# Reshaping a minibinder against NirD

The binder covers a surface built mostly from β-strands, where hydrophobic side chains lie among charged ones and exposed backbone offers hydrogen bonds. It belongs to NirD, the small subunit of a Bacillaceae nitrite reductase.

Target: MFKTITRIPVAHYSNLKERKGFSIKIDQIEIALFKLSNGKIFAIENRSPIPKGGVLSKGIINGEYLYCPVYDLKISLADGKVQEPESGKVRTFKVEIKENIVFIVL

Starting binder, 87 residues: HKFFKSPKEANKFVDKVIREFYFEAERILYETGDVDKAKKLLAESIKMREFAKKMLEEDEDFEDRYQQALNIAEYTIMELEKFLKNN

The two are predicted to dock like this:
């Protein structure tokens, strides 16, 4: 079985609003895409790492962290690690930008 | 009134847009070079762009899915126009 790497265009870079999550559905995966104030783009699976849930794409961005204050949840966007006192990890996705187009690499 | 009855329907819609627009455009651009199919897909992509724009104004419940479809349609329009300009 050959593994295929797929690049999917998901957004125009200049159209993304800073600190507003954008939900992207590709097949079985839902992804939360975030543009930071410094222009960096991060992509994580849009699925809460805790059972009560919450929609990660609607969380609050500060620095390279996602905050869901209702659930007392803090997640590093860079590596998907849930910060103490909670634990766990959220899947991250590689993002590439070419000619104002944002691609998710799967 | 909503175009989609459920999130599952909205997700299937976007899966279809990825398959029928993005992957089809890639096949034309990098495998077949079929100019007639490119012209046809360009016309369909323009229709999808206008549909998604309209639905973003009219249906708040699935905003991200319409936006995703719009982004794909705009990408395929851009790539197909470049291809047709050179053929």
């Amino acid at each position: 079985m050959f593994k295929t790497i797929t690049r999917i265009p998901v957004a125009h870079y200049s159209n993304l609003k800073e600190r507003k999550g954008f939900s992207i559905k590709i097949d079985q995966i839902e992804i939360a895409l975030f543009k930071l104030s410094n222009g960096k783009i991060f992509a994580i699976e849009n699925r809460s790492p805790i059972p009560k849930g919450g929609v990660l794409s609607k969380g609050i961005i500060n620095g390279e962290y996602l905050y869901c204050p209702v659930y007392d949840l803090k997640i590093s966007l860079a590596d998907g690690k849930v910060q103490e006192p909670e634990s766990g990890k959220v899947r991250t996705f590689k993002v590439e930008i070419k000619e104002n187009i944002v691609f998710i690499v799967l | 009134h909503k175009f989609f009855k459920s999130p599952k329907e909205a997700n299937k819609f976007v899966d279809k847009v990825i398959r029928e627009f993005y992957f089809e455009a890639e096949r034309i651009l990098y495998e077949t070079g079929d100019v007639d199919k490119a012209k046809k897909l360009l016309a369909e992509s323009i229709k999808m762009r206008e549909f998604a724009k309209k639905m973003l104004e009219e249906d708040e419940d699935f905003e991200d899915r319409y936006q995703q479809a719009l982004n794909i349609a705009e990408y395929t329009i851009m790539e197909l126009e470049k291809f047709l300009k050179n053929n």

Every structure and binding verdict here comes from computation, not experiment. Each mutant is built on and compared with the incumbent, the best design so far. Swaps are always in the binder.

## Y22R/D64Y/I72T

What follows from changing Y22 in helix 1 and two helix 3 residues? Predicted binding is greatly reduced, and no reliable pose emerges. In the incumbent, Y22 lies against target R7, I8 and P9, while D64 hydrogen-bonds to the backbone of target S23. Arginine beside target R7 may be repelled, but no swap is isolated.

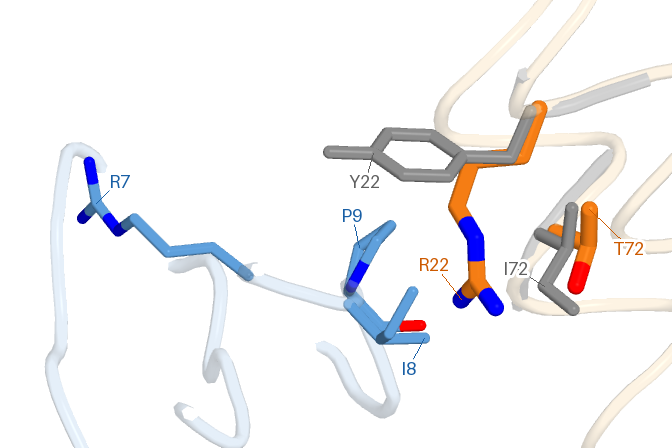
Y22R and I72T overlaid on the incumbent's pose near target R7, I8 and P9, with old side chains gray, new ones orange and target residues blue. In every panel, a dashed line is a polar contact in that particular model; the discussion ignores those that don't recur across predictions.

## Y22L/R65N/Q68M

How do leucine, asparagine and methionine fare here? Computed binding drops sharply, leaving the pose uncertain. In the incumbent, R65 hydrogen-bonds to target S23 and pairs with target E30, and Q68 bonds to the backbone of target K25. Asparagine lacks arginine's reach and charge, and methionine lacks glutamine's amide.

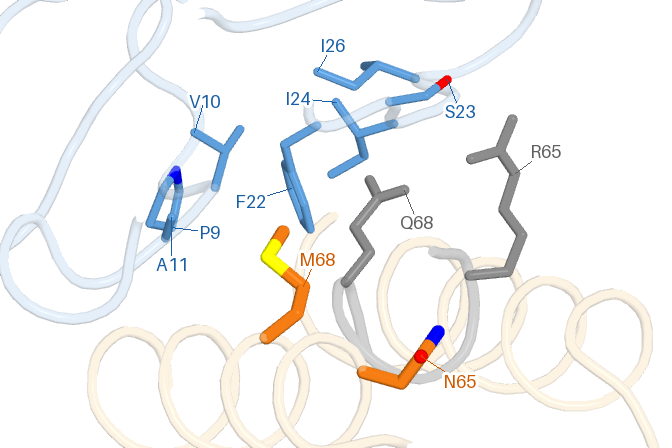
Q68M and R65N among target residues including F22, S23 and I24.

## Y22L/Q68E/M78Y

What if leucine at 22 comes with glutamate and tyrosine instead? The combination is predicted to be very harmful, with no trustworthy placement. Glutamate keeps the shape of Q68 but cannot donate a hydrogen bond, which may matter beside the target backbone. Tyrosine also adds bulk where M78 meets target I101.

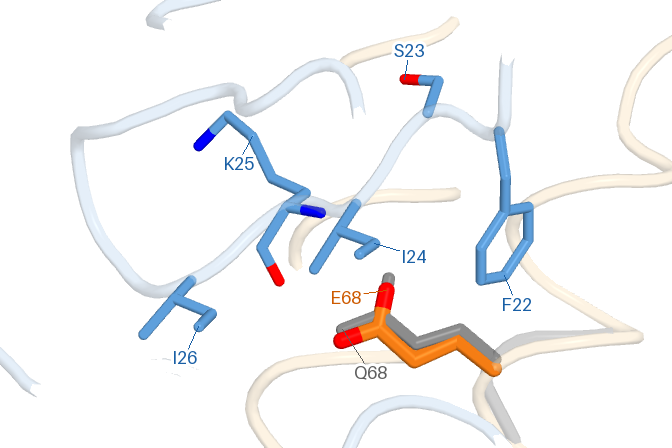
Q68E overlaid on the incumbent's pose beside target I24, K25 and I26.

## Y22S/Y75F

What happens when two tyrosines are trimmed? Predicted binding is much weaker, and the docking is unresolved. Serine gives up the ring covering target I8 and P9, whereas phenylalanine removes only a hydroxyl near target P9, I101 and F103. The first seems the greater loss, though this pair cannot establish that.

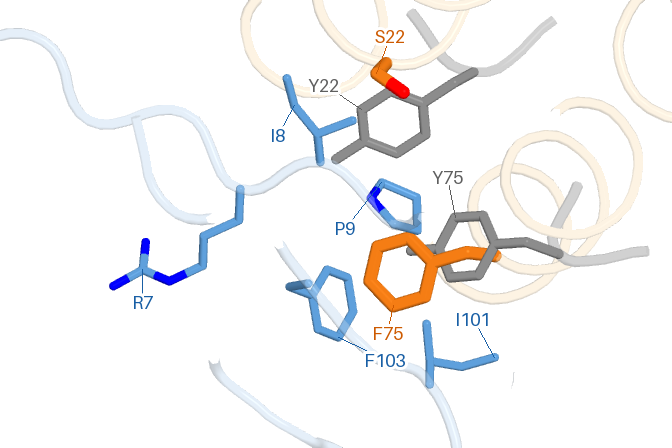
Y75F and Y22S with target R7, I8, P9, I101 and F103.

## I18F/Q67V/N71L

Does the interface take to three hydrophobic replacements? The mutant is far inferior by the score. F18 adds target I8 to its contacts, and V67 stays on target F22. L71 spreads across target P9 to H12 but forfeits asparagine's bond to the V10 backbone. Binder Y22, F23 and M78 each lose a contact, so the added bulk may shift the fit.

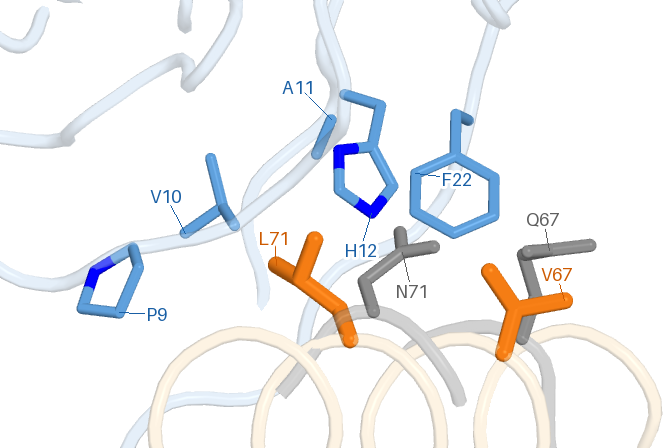
N71L and Q67V near target P9 to H12 and F22.

## N11D/D64E/N71V

What about two acidic side chains and a valine? Predicted binding is improved, and this mutant becomes the incumbent. D11 adds a salt bridge to target K25, which asparagine only rested against. E64 preserves aspartate's contacts with target F22 and S23. V71 gives up the backbone bond but nestles against target V10, A11, H12 and I101. Elsewhere, binder E26 gains a salt bridge to target K3. Charge pairing and compact hydrophobic packing plausibly help, but the credit is shared.

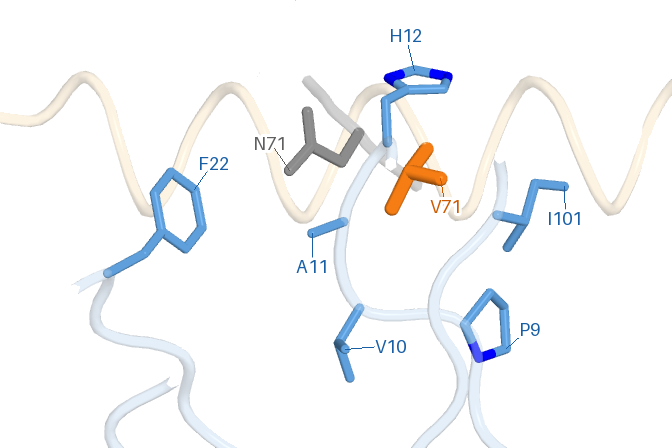
N71V with target P9 to H12, F22 and I101.

## F23M/E64K/L70E

How does charge reversal at 64 do alongside two other swaps? Computed binding goes down steeply. K64 only grazes target S23, without glutamate's backbone bond, and binder R65 loses a bond to that serine too. M23 leaves target T6, and E70 abandons leucine's packing on target H12.

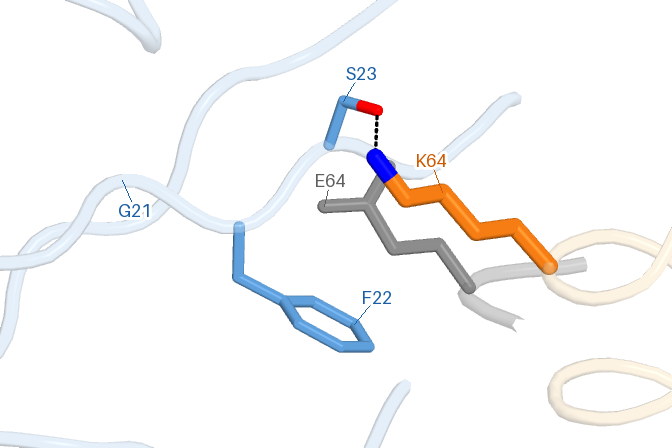
E64K beside target G21, F22 and S23.

## E26Q/E64A/M78Q

What comes of neutralizing two glutamates and placing glutamine at 78? Predicted binding is far weaker. Q78 gains a hydrogen bond to target E99, but Q26 loses the bridge to target K3, and A64 touches only target F22. Binder R65 also parts from target E30, suggesting that positions 64 and 65 work together.

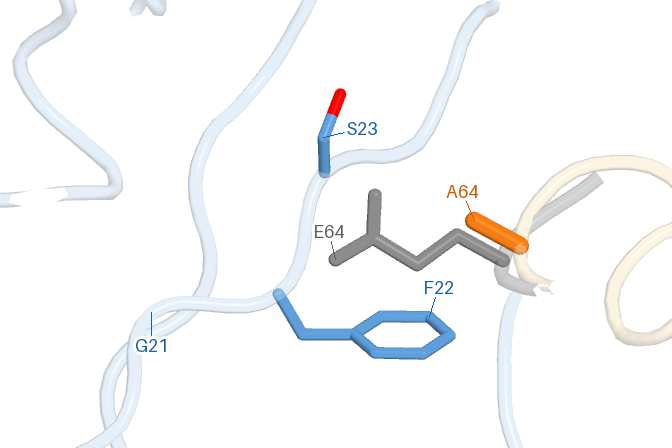
E64A beside target G21, F22 and S23.

## Y22R/Y30W/V71M

Is there room for arginine, tryptophan and methionine? These swaps are predicted to be strongly harmful, and no dependable pose results. Binder Y30 hardly reaches the target, so suspicion falls on positive charge near target R7 and on a long methionine in valine's seat by target V10 and A11.

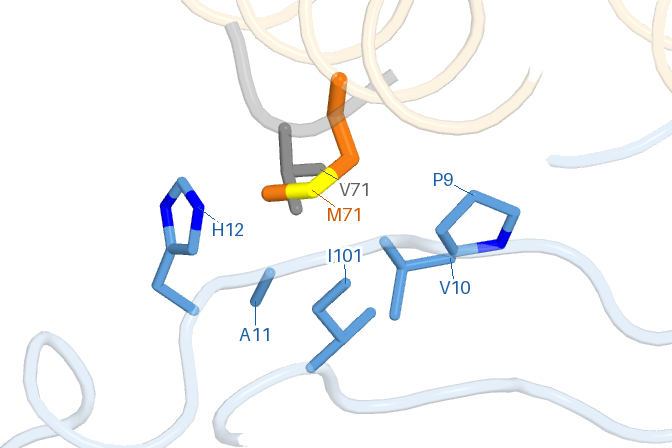
V71M with target P9 to H12 and I101.

## V14E/E26Q/V71H

How do two polar replacements for valine combine with Q26? Predicted binding is heavily reduced, with the binder's position left in doubt. Histidine brings a polar ring to the largely hydrophobic site of V71, and Q26 cannot form a salt bridge with target K3. Any attraction between E14 and target K25 appears insufficient.

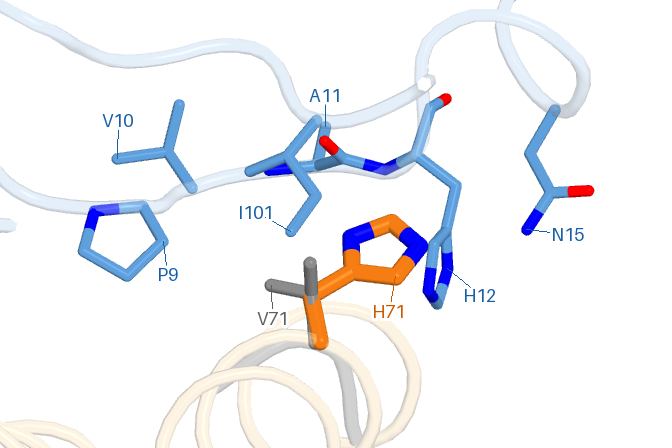
V71H overlaid on the incumbent's pose near target V10, A11, H12 and I101.

## D15N/E64R

What does making two positions less negative do? Computed binding goes down. Binder N15 keeps aspartate's bond to the backbone of target D27 while removing a like-charge pairing. R64, however, loses target S23, and neighboring R65 loses its bonds to target S23 and E30. That local unraveling points toward E64R.

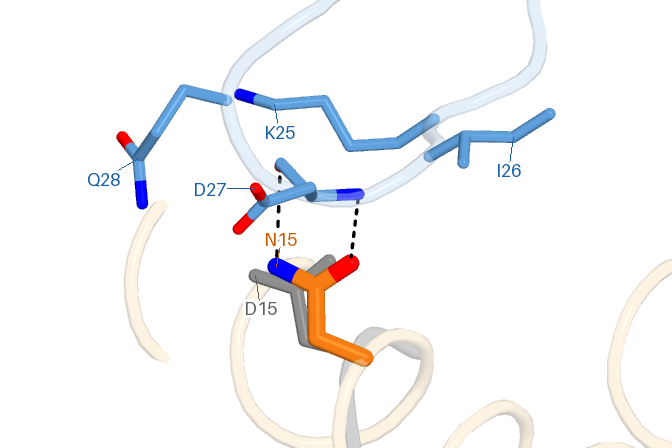
D15N beside target K25, I26, D27 and Q28.

## V14T/E64R/Q68D

And arginine at 64 with threonine and aspartate? The mutant is greatly inferior by the score and has no credible pose. V14 is peripheral, but E64 and Q68 both hydrogen-bond to the backbone of one target strand. Arginine reverses the first residue's charge, and aspartate shortens the second and removes its donor group.

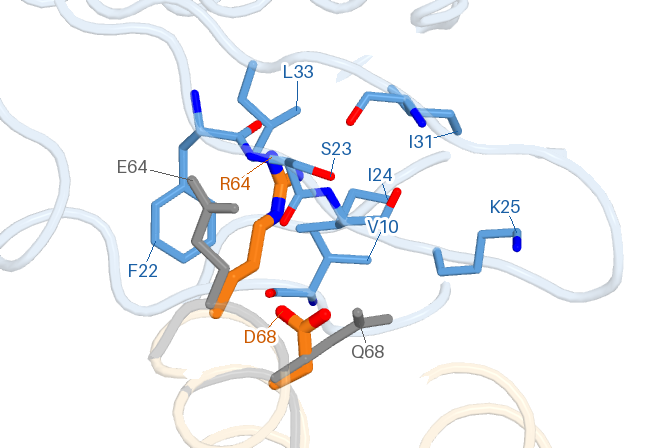
E64R and Q68D overlaid on the incumbent's pose near target F22 to K25.

## E26W/I72L/Y75A

What if one ring is added and another removed? Predicted binding weakens greatly. W26 trades the bridge to target K3 for packing on target T4 and I5, and L72 settles on target P9. A75 keeps P9 but loses target I101 and F103, probably uncovering a hydrophobic patch. Binder D15 also lets go of target D27.

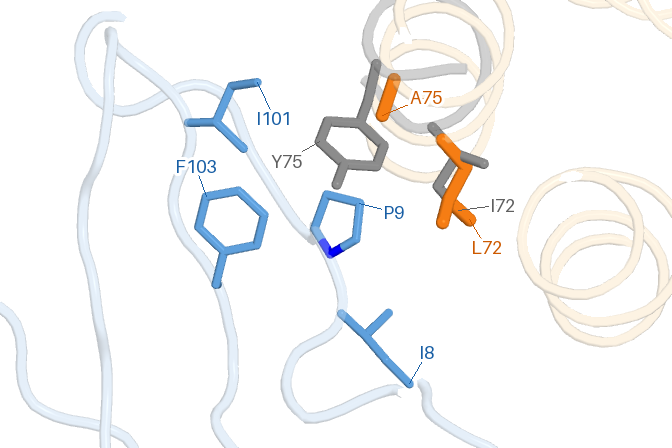
Y75A and I72L with target I8, P9, I101 and F103.

## R65Q/Y75E/M78F

How does helix 3 respond to glutamine, glutamate and phenylalanine? Computed binding falls a long way, and the complex is poorly defined. Glutamine cannot reproduce the salt bridge to target E30, and glutamate puts charge where tyrosine covers target P9, I101 and F103. Either could be costly.

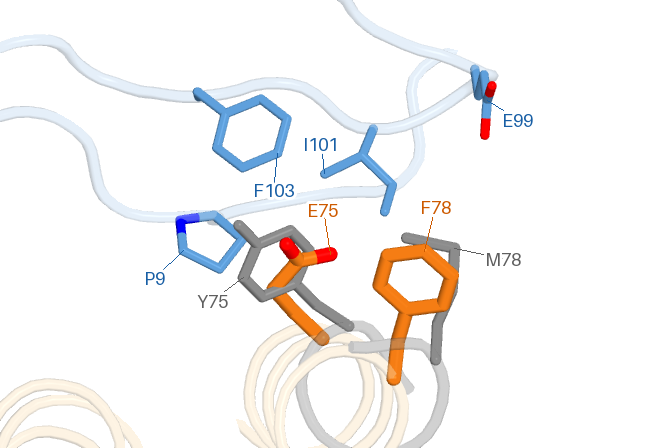
Y75E and M78F with target P9, E99, I101 and F103.

## R65K/V71I/E74I

What do two conservative swaps and an isoleucine at 74 yield? The set is predicted to be highly harmful, giving no convincing pose. Lysine keeps the charge of R65 but lacks its branched array of hydrogen-bond donors. I71 is bulkier than valine, and I74 cannot make glutamate's hydrogen bond to target H12.

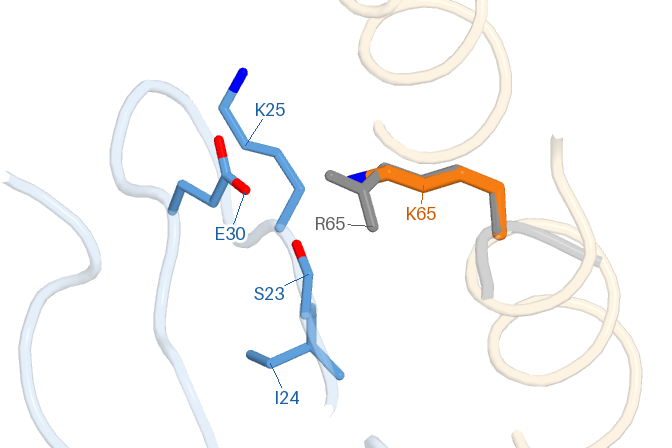
R65K overlaid on the incumbent's pose beside target S23, I24, K25 and E30.

## D36E/E64D/R65V

What if two acids change length and R65 becomes valine? Predicted binding is much reduced, without a settled pose. Binder position 36 makes no lasting target contact, and aspartate at 64 makes the same contacts as glutamate in the starting design. Losing arginine's bonds to target S23 and E30 is the likeliest cause.

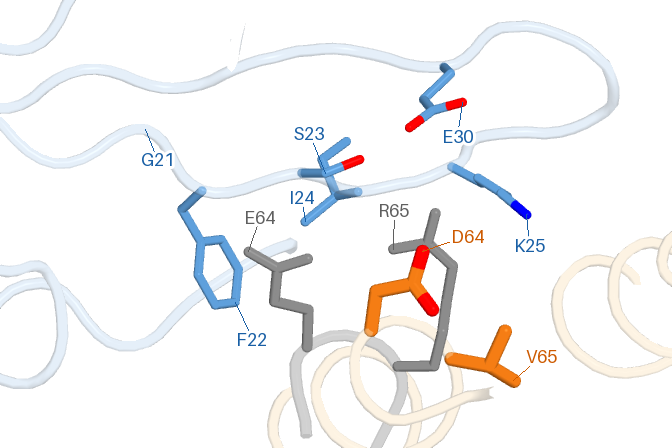
E64D and R65V near target G21 to K25 and E30.

## D15N/Y22L

How do these two previously tried swaps fare together? Predicted binding is stronger, making this mutant the incumbent. Binder N15 holds the backbone of target D27 without facing it with negative charge. L22 retains target I8 and P9 while releasing T6 and R7. Binder R65 gains packing on target K25, though binder E26 loses its salt bridge.

Relief of repulsion is a plausible reason, but the contacts do not explain any benefit from leucine, and neither swap is tested alone. Their earlier setbacks may reflect the accompanying swaps.

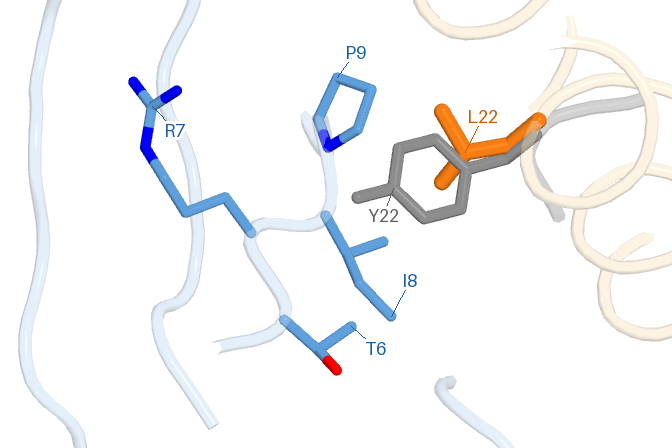
Y22L with target T6, R7, I8 and P9.

## V14A/R65F

What about a smaller residue at 14 and an aromatic at 65? Computed binding goes down markedly. A14 brushes target K25 just as valine does. F65 makes no lasting contact, giving up arginine's hydrogen bonds, packing and salt bridge, and binder Q68 slips off target I24. This implicates R65F.

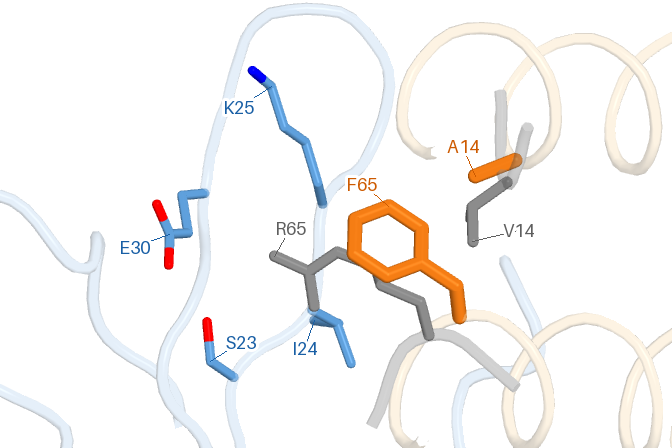
R65F and V14A with target S23, I24, K25 and E30.

## What this target wants

The best design overall carries N11D/D15N/Y22L/D64E/N71V. Its predicted binding is much stronger than the starting binder's, and its interface is modelled with confidence.

Final binder: HKFFKSPKEADKFVNKVIREFLFEAERILYETGDVDKAKKLLAESIKMREFAKKMLEEDEDFEERYQQALVIAEYTIMELEKFLKNN

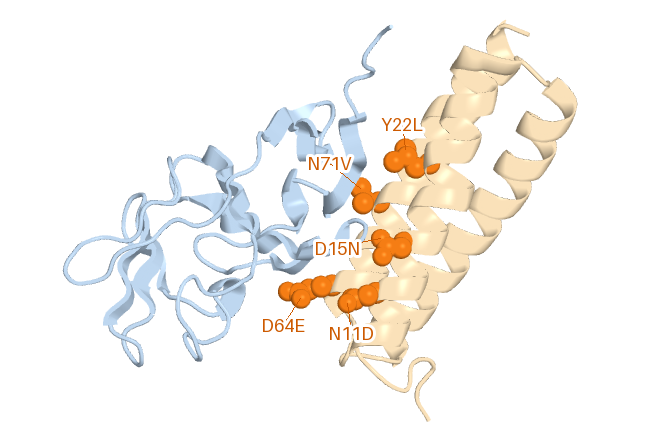
The final complex, with the target pale blue, the binder pale orange and side chains that differ from the start shown as orange spheres.

The predictions favor a polar grip on the target strand from S23 to K25: an acid at binder position 64, arginine at 65 reaching target E30, and glutamine at 68. Nearby, they favor aspartate at 11 opposite target K25 and neutral asparagine at 15 beside target D27.

They also favor well-fitted hydrophobic packing, with binder I18 on target I26, L22 on target I8 and P9, compact V71 by target V10 and A11, and Y75 over target P9, I101 and F103. Binder L70 and E74 hold target H12.

They argue against replacing binder R65 or Q68, putting positive charge at 22 or 64, enlarging V71, or removing the ring at 75. Because every mutant combines swaps, each of these preferences remains an inference.